# Nanobody substitutions against a DUF2007 domain

The target is a DUF2007 domain-containing protein from Cytophagia.

Target sequence: MEDWKIIGQSRTGIDLEVQKGLLEEIHQIPAVVVNKKFSAYDLGSWELYVHKDDFERADLILNKQ

Starting nanobody, numbered sequentially along the chain: QVQLVESGGGLVQAGGSLRLSCTASGRTFGISYMAWFRQAPGKEREFLATVDLNIDGTYYMDSVKGRFTISRDKGKNTVYLQMDSLKPEDTAVYYCTAYQKGYGGTFYWGQGTQVTVSS

In silico complex, binder last:
């Protein structure tokens, strides 16, 4: 079990790598990109996680206007 | 929708410099960061640098850190990539990208501009 929360999802992962760099290097929020795709039918997605303690700040940076 | 237009690409000798620019137009409200990628022949697209348009924070991948500088015009949706000390391995199509909040989170791509660095 982890205290990490999903904050983003993408089929390609390329945008999540930018968001990881944005969070970690610009805003000093640790972030993890995980590939959750299944091989045969391209099921699932890439996911971006942050620690629960950082979630609200990261959500403001990435998703809120 | 958003349209991204890159310019400034071309042919340059090794050790030279180029300045790329990219302007977002259309329904640009909510663009929160812009970024540069490149793709060399036979390779996957490579993330290079991003700028957060709200705080002007920047981030660079190690491959270009110290040689490339991302910047933007304050209050505008224009981003620049200053490329110095260019090497033949920097030869690629360079793409501008933008991320827009408020529409389910949409990531836009420009058509790209060719940079060719001769030895």
């Amino acid at each position: 079990m982890e205290d990490w929360k999903i904050i983003g999802q993408s089929r390609t992962g390329i945008d999540l790598e930018v968001q990881k760099g944005l969070l970690e290097e610009i805003h000093q929020i640790p972030a993890v990109v995980v590939n959750k795709k299944f091989s045969a039918y391209d099921l699932g997605s890439w996911e971006l996680y942050v620690h629960k303690d950082d979630f609200e700040r990261a959500d403001l940076i990435l998703n809120k206007q | 929708q958003v349209q991204l237009v890159e310019s400034g690409g071309g042919l340059v000798q090794a050790g030279g410099s180029l300045r790329l620019s990219c302007t977002a137009s259309g329904r640009t409200f909510g663009i929160s960061y812009m970024a540069w990628f490149r793709q060399a022949p036979g390779k996957e697209r490579e993330f290079l640098a991003t700028v957060d348009l709200n705080i002007d924070g920047t981030y660079y991948m190690d491959s270009v850190k110290g040689r490339f500088t991302i910047s933007r015009d304050k209050g505008k949706n224009t981003v620049y990539l200053q490329m110095d000390s260019l090497k033949p391995e920097d030869t690629a199509v360079y793409y501008c990208t933008a991320y827009q909040k408020g529409y389910g989170g949409t990531f836009y791509w420009g058509q790209g501009t060719q940079v060719t660095v001769s030895s």

All structures and binding effects described here are computed, not measured.

## Step 1: Y33F and I55V

Y33F in CDR1 and I55V in CDR2 are predicted to leave binding about the same. They remove a hydroxyl and shorten an aliphatic side chain, respectively. Neither design has a reliable placement on the target, and the starting sequence remains the baseline.

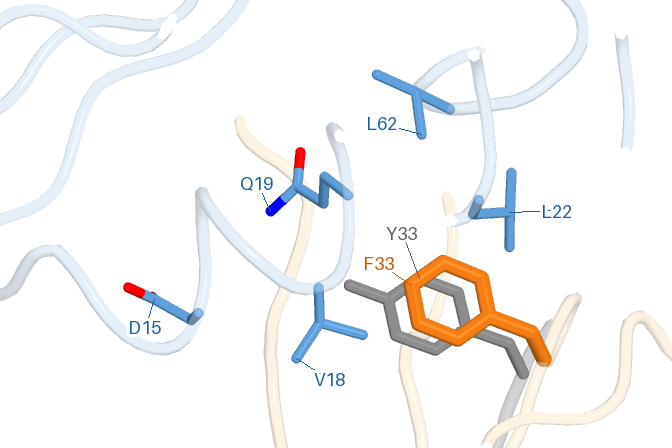
Y33F near target Val18, Gln19 and Leu22, with the old side chain gray, the new one orange and target residues blue. Dashes in these pictures mark polar contacts in a single prediction; the text counts only contacts that most of the models share.

## Step 2: Y33D, G57D and Y59D

Y33D with the CDR2 substitutions G57D and Y59D is expected to hurt. Two aromatic rings and a flexible glycine give way to carboxylates, which are costly to bury. The binding geometry stays uncertain, and the set is dropped.

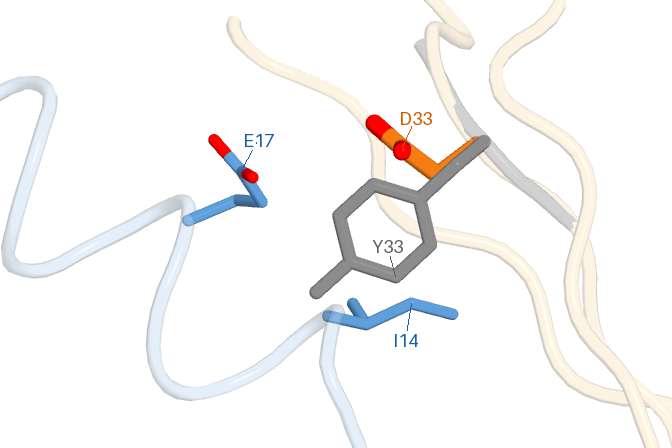
Y33D with target Ile14 and Glu17, the old binder superimposed on the new pose.

## Step 3: D52N, T58S and Y59R

Together, D52N, T58S and Y59R are predicted to weaken binding. They make CDR2 more positive and remove a ring, but no dependable contacts are available to explain the result. The baseline stands.

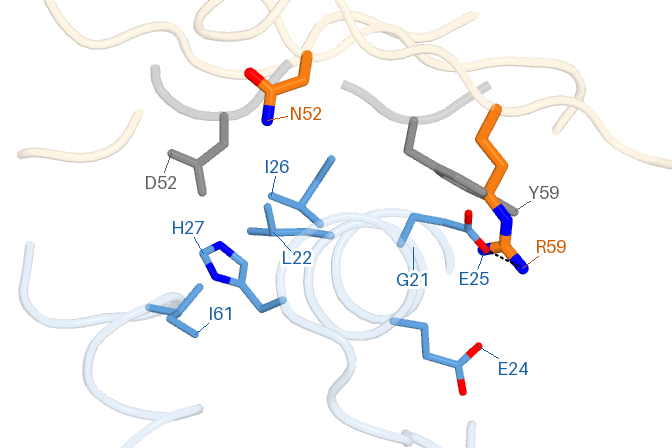
Y59R and D52N near target Glu25, Ile26 and His27.

## Step 4: Y33F and K101L

Pairing Y33F with K101L in CDR3 is predicted to impair binding, and neither is kept. Y33F was also in the neutral step 1, so suspicion falls on the lost lysine, though the docking is too uncertain to show why.

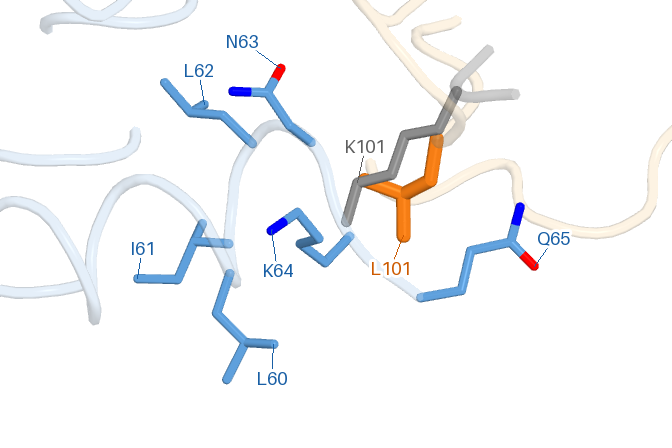
K101L beside target residues Leu60 through Gln65.

## Step 5: G102T and F107R

G102T and F107R are predicted to destabilize the complex. Threonine restricts the CDR3 backbone, and arginine puts a charge in place of a nonpolar ring. With the placement still unresolved, the cause is unclear, and both are discarded.

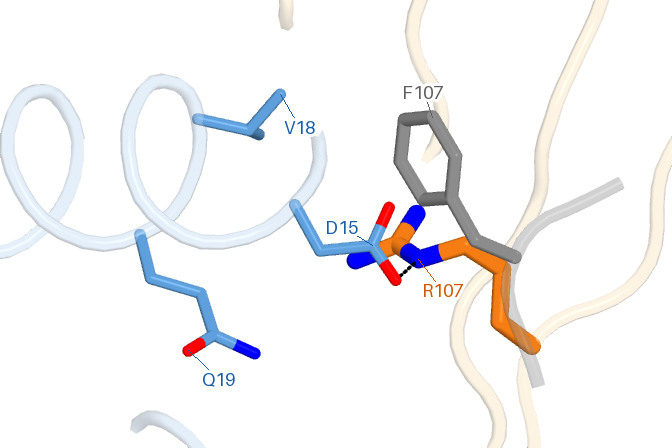
F107R near target Asp15, Val18 and Gln19.

## Step 6: Y33F, Y59W and Y103F

The combination of Y33F, Y59W and Y103F is predicted to strengthen binding. The nanobody now adopts a defined position against a target helix. Its Phe33 rests on target Val18 and Leu22, while its Trp59 covers Gly21, Glu25 and Ile26. Phe103 in CDR3 makes no lasting contact.

Target Gly21 has no side chain, which plausibly leaves room for a broad indole to lie against the helix. Y33F did not settle the placement in earlier steps, making Trp59 an attractive explanation, but its effect is not isolated. All three enter the baseline.

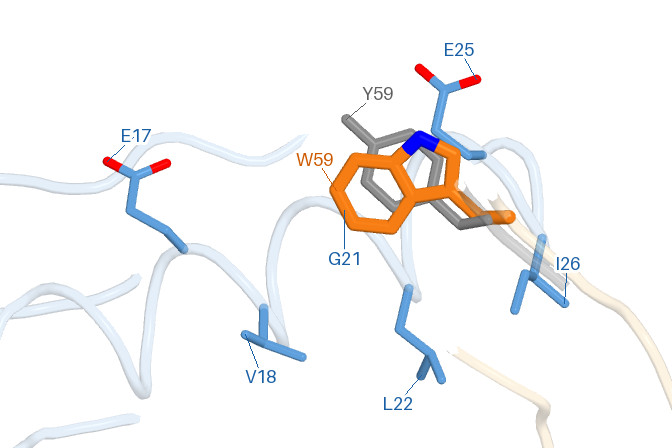
Y59W against target Gly21, Leu22, Glu25 and Ile26.

## Step 7: T50S and F107Y

T50S with F107Y is expected to hurt badly. In the baseline, binder Thr50 only grazes target Ile26, while Phe107 lies against Asp15 and Val18. The variant loses its defined placement and is dropped. The added hydroxyl may be poorly accommodated, or the threonine methyl may support the neighboring binder structure.

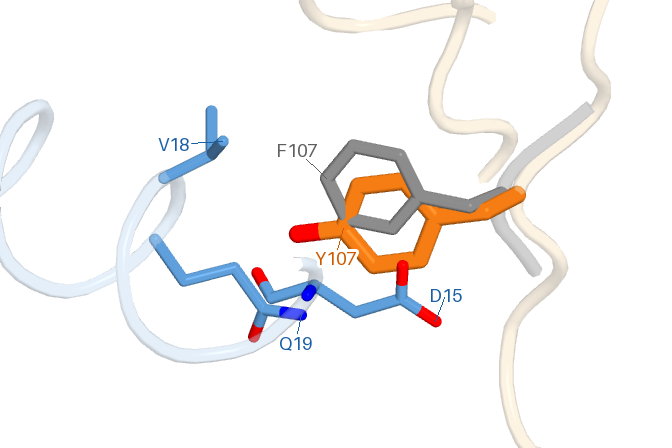
F107Y near target Asp15, Val18 and Gln19, the variant superimposed on the earlier design's pose.

## Step 8: T58S and F107W

Predicted binding is essentially unchanged by T58S and F107W. Binder Ser58 brushes target Ile26 as threonine did, and Trp107 meets the same Asp15 and Val18 as phenylalanine. This site appears to accept a larger ring without rewarding it, so the baseline is retained.

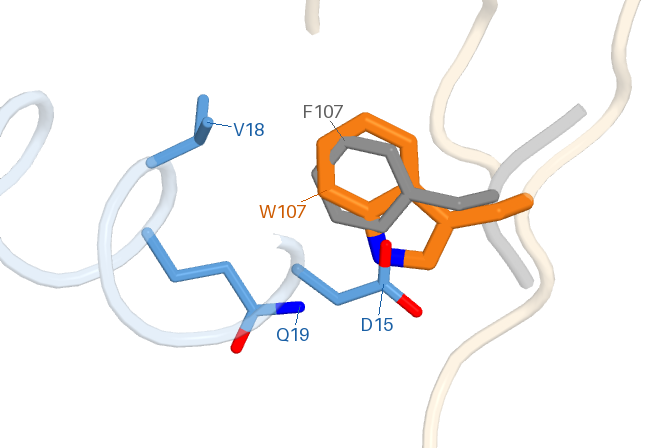
F107W beside target Asp15, Val18 and Gln19.

## Step 9: G57Y and K101W

G57Y and K101W are predicted to weaken binding sharply. Binder Lys101 normally hydrogen-bonds to the backbone of target Leu60 and Lys64, lies along Ile61, Leu62 and Asn63, and bonds through its own backbone to Gln65. Its amine probably suits the exposed carbonyls where this target helix ends, a role tryptophan would fill poorly.

Binder Gly57 only skims target Ile26, but tyrosine there could strain CDR2. The variant has no reliable placement and is set aside.

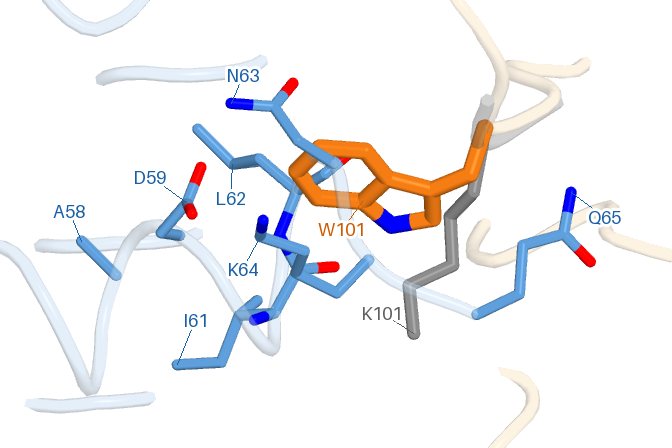
K101W near target Ile61 through Gln65, the variant overlaid on the earlier design's pose.

## Step 10: K101E and F107L

A large loss of binding is predicted for K101E with F107L. Glutamate cannot donate the lysine's hydrogen bonds and would bring negative charge to the end of the target helix. Leucine offers less flat surface to target Asp15 and Val18. Either could explain why the docking becomes uncertain, and neither is kept.

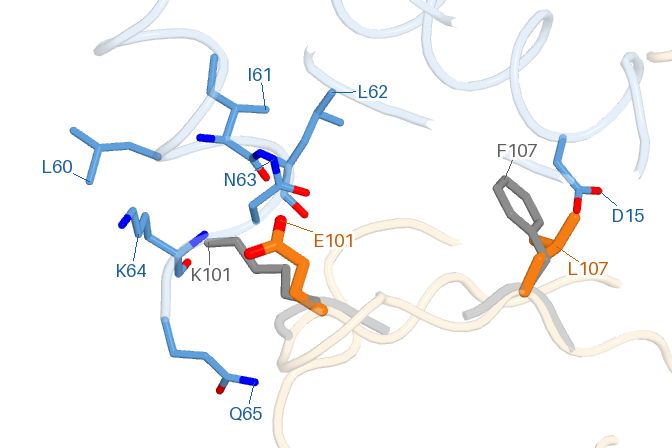
K101E and F107L with target Asp15 and Leu60 through Gln65, the variant overlaid on the earlier design's pose.

## Step 11: F33Y and Y99F

F33Y and Y99F are predicted to destabilize the complex severely. Binder Tyr99 in CDR3 sits against target Gln19 and Leu62 and hydrogen-bonds to the Leu62 backbone. Phenylalanine lacks the hydroxyl for that bond, while F33Y returns a hydroxyl to the ring facing nonpolar Val18 and Leu22. Both changes may mismatch their surroundings. The placement is lost and the baseline stands.

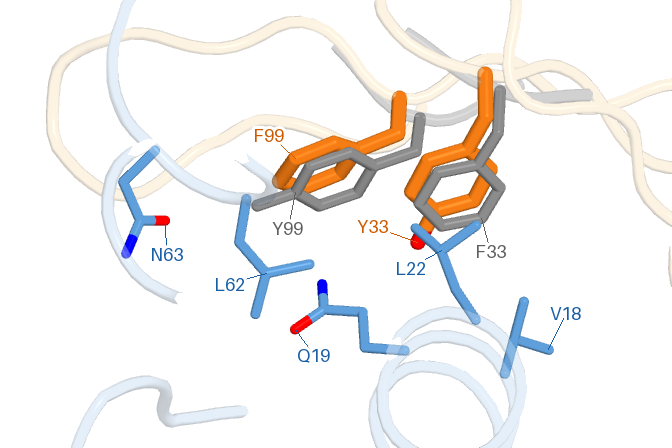
F33Y and Y99F near target Val18, Gln19, Leu22 and Leu62.

## Step 12: I55V and G104Y

I55V together with G104Y is predicted to improve binding. Binder Gly104 has no persistent contact, whereas Tyr104 reaches Ile7, Gly8 and Gln9 on a target strand. Val55 keeps the contact with target His27 but gives up the one with Ile26.

The new strand contact is the likelier source of the gain, with target Gly8 perhaps letting the ring approach closely. The two are not tested separately, and both join the baseline.

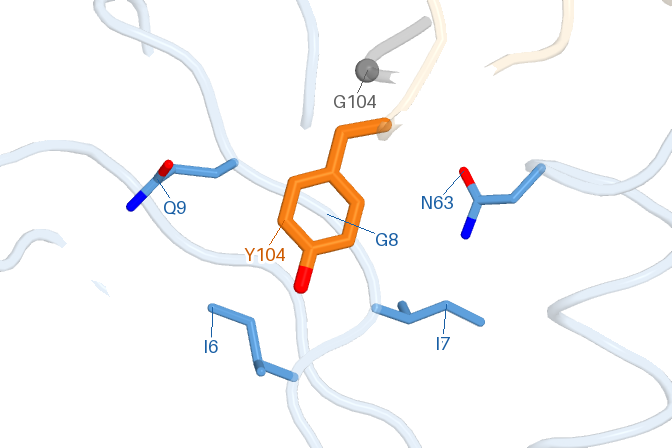
G104Y against target Ile7, Gly8 and Gln9.

## Step 13: G30L, Y99F and G102T

G30L, Y99F and G102T are expected to hurt substantially. Binder Gly30 in CDR1 has only a glancing contact with target Gln65, but Gly102 forms a backbone-to-backbone hydrogen bond with Asn63. A branched residue may disfavor that conformation, and Y99F again removes the hydroxyl available to the target's Leu62 backbone. No clear binding geometry survives, and the set is dropped.

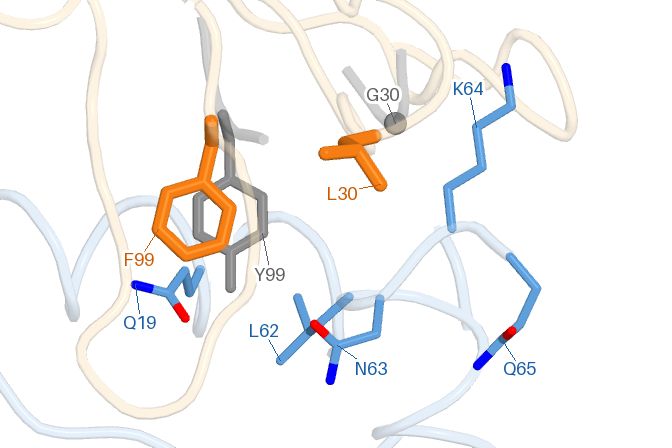
Y99F and G30L near target Gln19 and Leu62 through Gln65.

## Step 14: F29Y, T50S and Y104S

Binding is predicted to be far weaker with F29Y, T50S and Y104S. Serine cannot reproduce the ring contact with target Ile7, Gly8 and Gln9, and F29Y adds a hydroxyl to the CDR1 ring lying on Gln65.

The step 6 design held its placement with glycine at 104, so losing that ring may not explain why this variant loses it. T50S, shared with step 7, is also suspect despite its slight contact with target Ile26. None is kept.

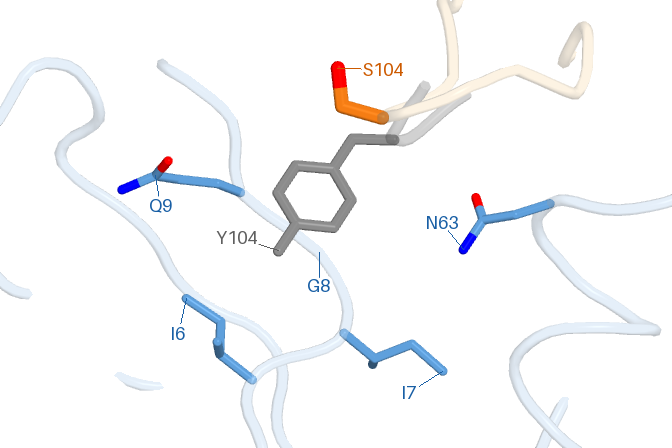
Y104S beside target Ile7, Gly8 and Gln9.

## Step 15: G30M, G102D and F107L

G30M, G102D and F107L are predicted to impair binding greatly. Methionine adds bulk near target Gln65, aspartate may disturb the backbone pairing with Asn63, and leucine removes the ring over Asp15 and Val18. The model no longer settles on a placement, so the causes cannot be separated. The baseline stays.

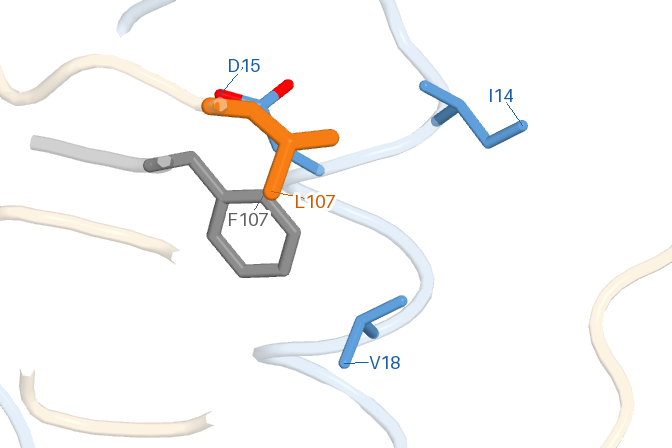
F107L near target Ile14, Asp15 and Val18.

## Step 16: K101N and F107L

K101N with F107L is predicted to weaken binding markedly, and the pair is discarded. Asparagine can donate hydrogen bonds, but it is uncharged and probably too short to copy lysine's reach along target Leu60 through Gln65. F107L could equally account for the unresolved docking, as it could in steps 10 and 15.

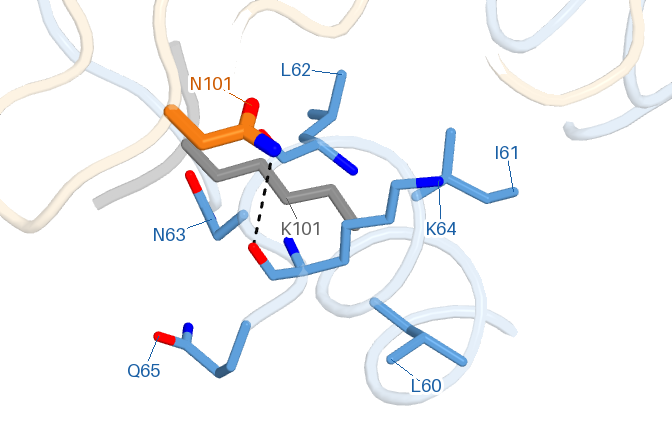
K101N beside target residues Leu60 through Gln65.

## Step 17: F29S and D52N

F29S and D52N are expected to hurt considerably. Binder Asp52 lies against target Ile26 and hydrogen-bonds to His27, and a neutral amide may be a weaker partner for that histidine. F29S removes the ring touching target Gln65, which may also support CDR1. The placement becomes unreliable, and both are dropped.

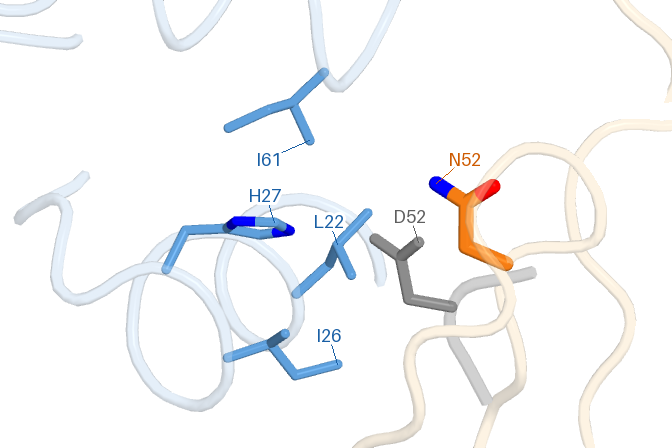
D52N near target Ile26 and His27.

## Step 18: S32G and N54D

S32G in CDR1 and N54D in CDR2 are predicted to stabilize the complex. Binder Ser32 only brushes target Ile61, and Gly32 loses even that. Position 54 has no sustained target contact before or after. The contacts do not explain the gain, though a change in loop shape or charge is possible. Both are carried forward.

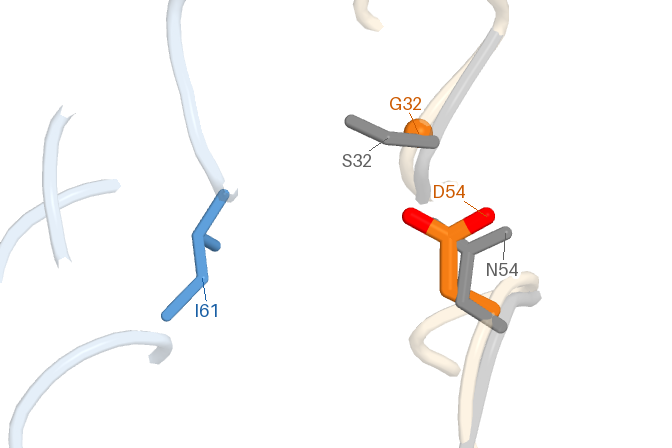
S32G and N54D with target Ile61.

## The resulting design

The step 18 design is the best overall, carrying S32G, Y33F, N54D, I55V, Y59W, Y103F and G104Y. It is predicted to bind far better than the starting nanobody, with moderate confidence in the modelled interface.

Final sequence: QVQLVESGGGLVQAGGSLRLSCTASGRTFGIGFMAWFRQAPGKEREFLATVDLDVDGTWYMDSVKGRFTISRDKGKNTVYLQMDSLKPEDTAVYYCTAYQKGFYGTFYWGQGTQVTVSS

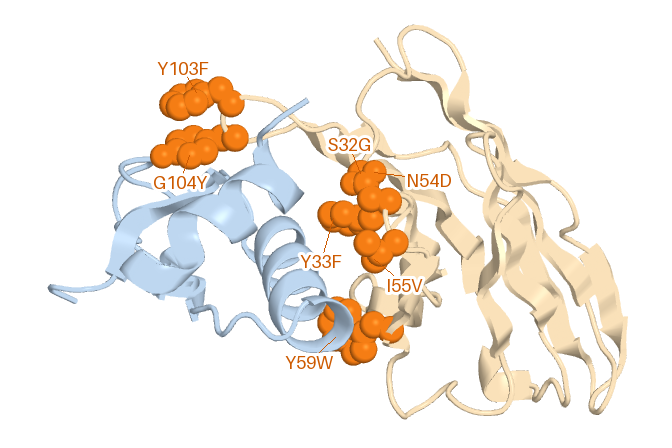
The final complex, with the target pale blue, the binder pale orange and side chains that differ from the start as orange spheres.

## What the predictions favor

The predictions favor aromatic coverage of the target helix running from Ile14 to His27. Binder Phe33 covers Val18, Gln19 and Leu22, Trp59 covers Gly21, Glu25 and Ile26, and position 107 meets Asp15 and Val18 with either phenylalanine or tryptophan. Framework Phe37 and Phe47, never varied, also meet Val18. On the target strand, Ile7 through Gln9 appear to suit a ring such as binder Tyr104.

At the ends of the target helices, the models favor well-placed hydrogen-bonding groups. Binder Asp52 pairs with His27, the Tyr99 hydroxyl with the Leu62 backbone, the long cationic Lys101 with the Leu60 backbone, and the Gly102 backbone with that of Asn63.

The predictions argue against replacing these four binder residues, putting leucine, arginine or tyrosine at 107, trimming Thr50, altering Phe29, or enlarging Gly30 or Gly57. Each caution comes from combined substitutions, so the individual contributions remain inferences.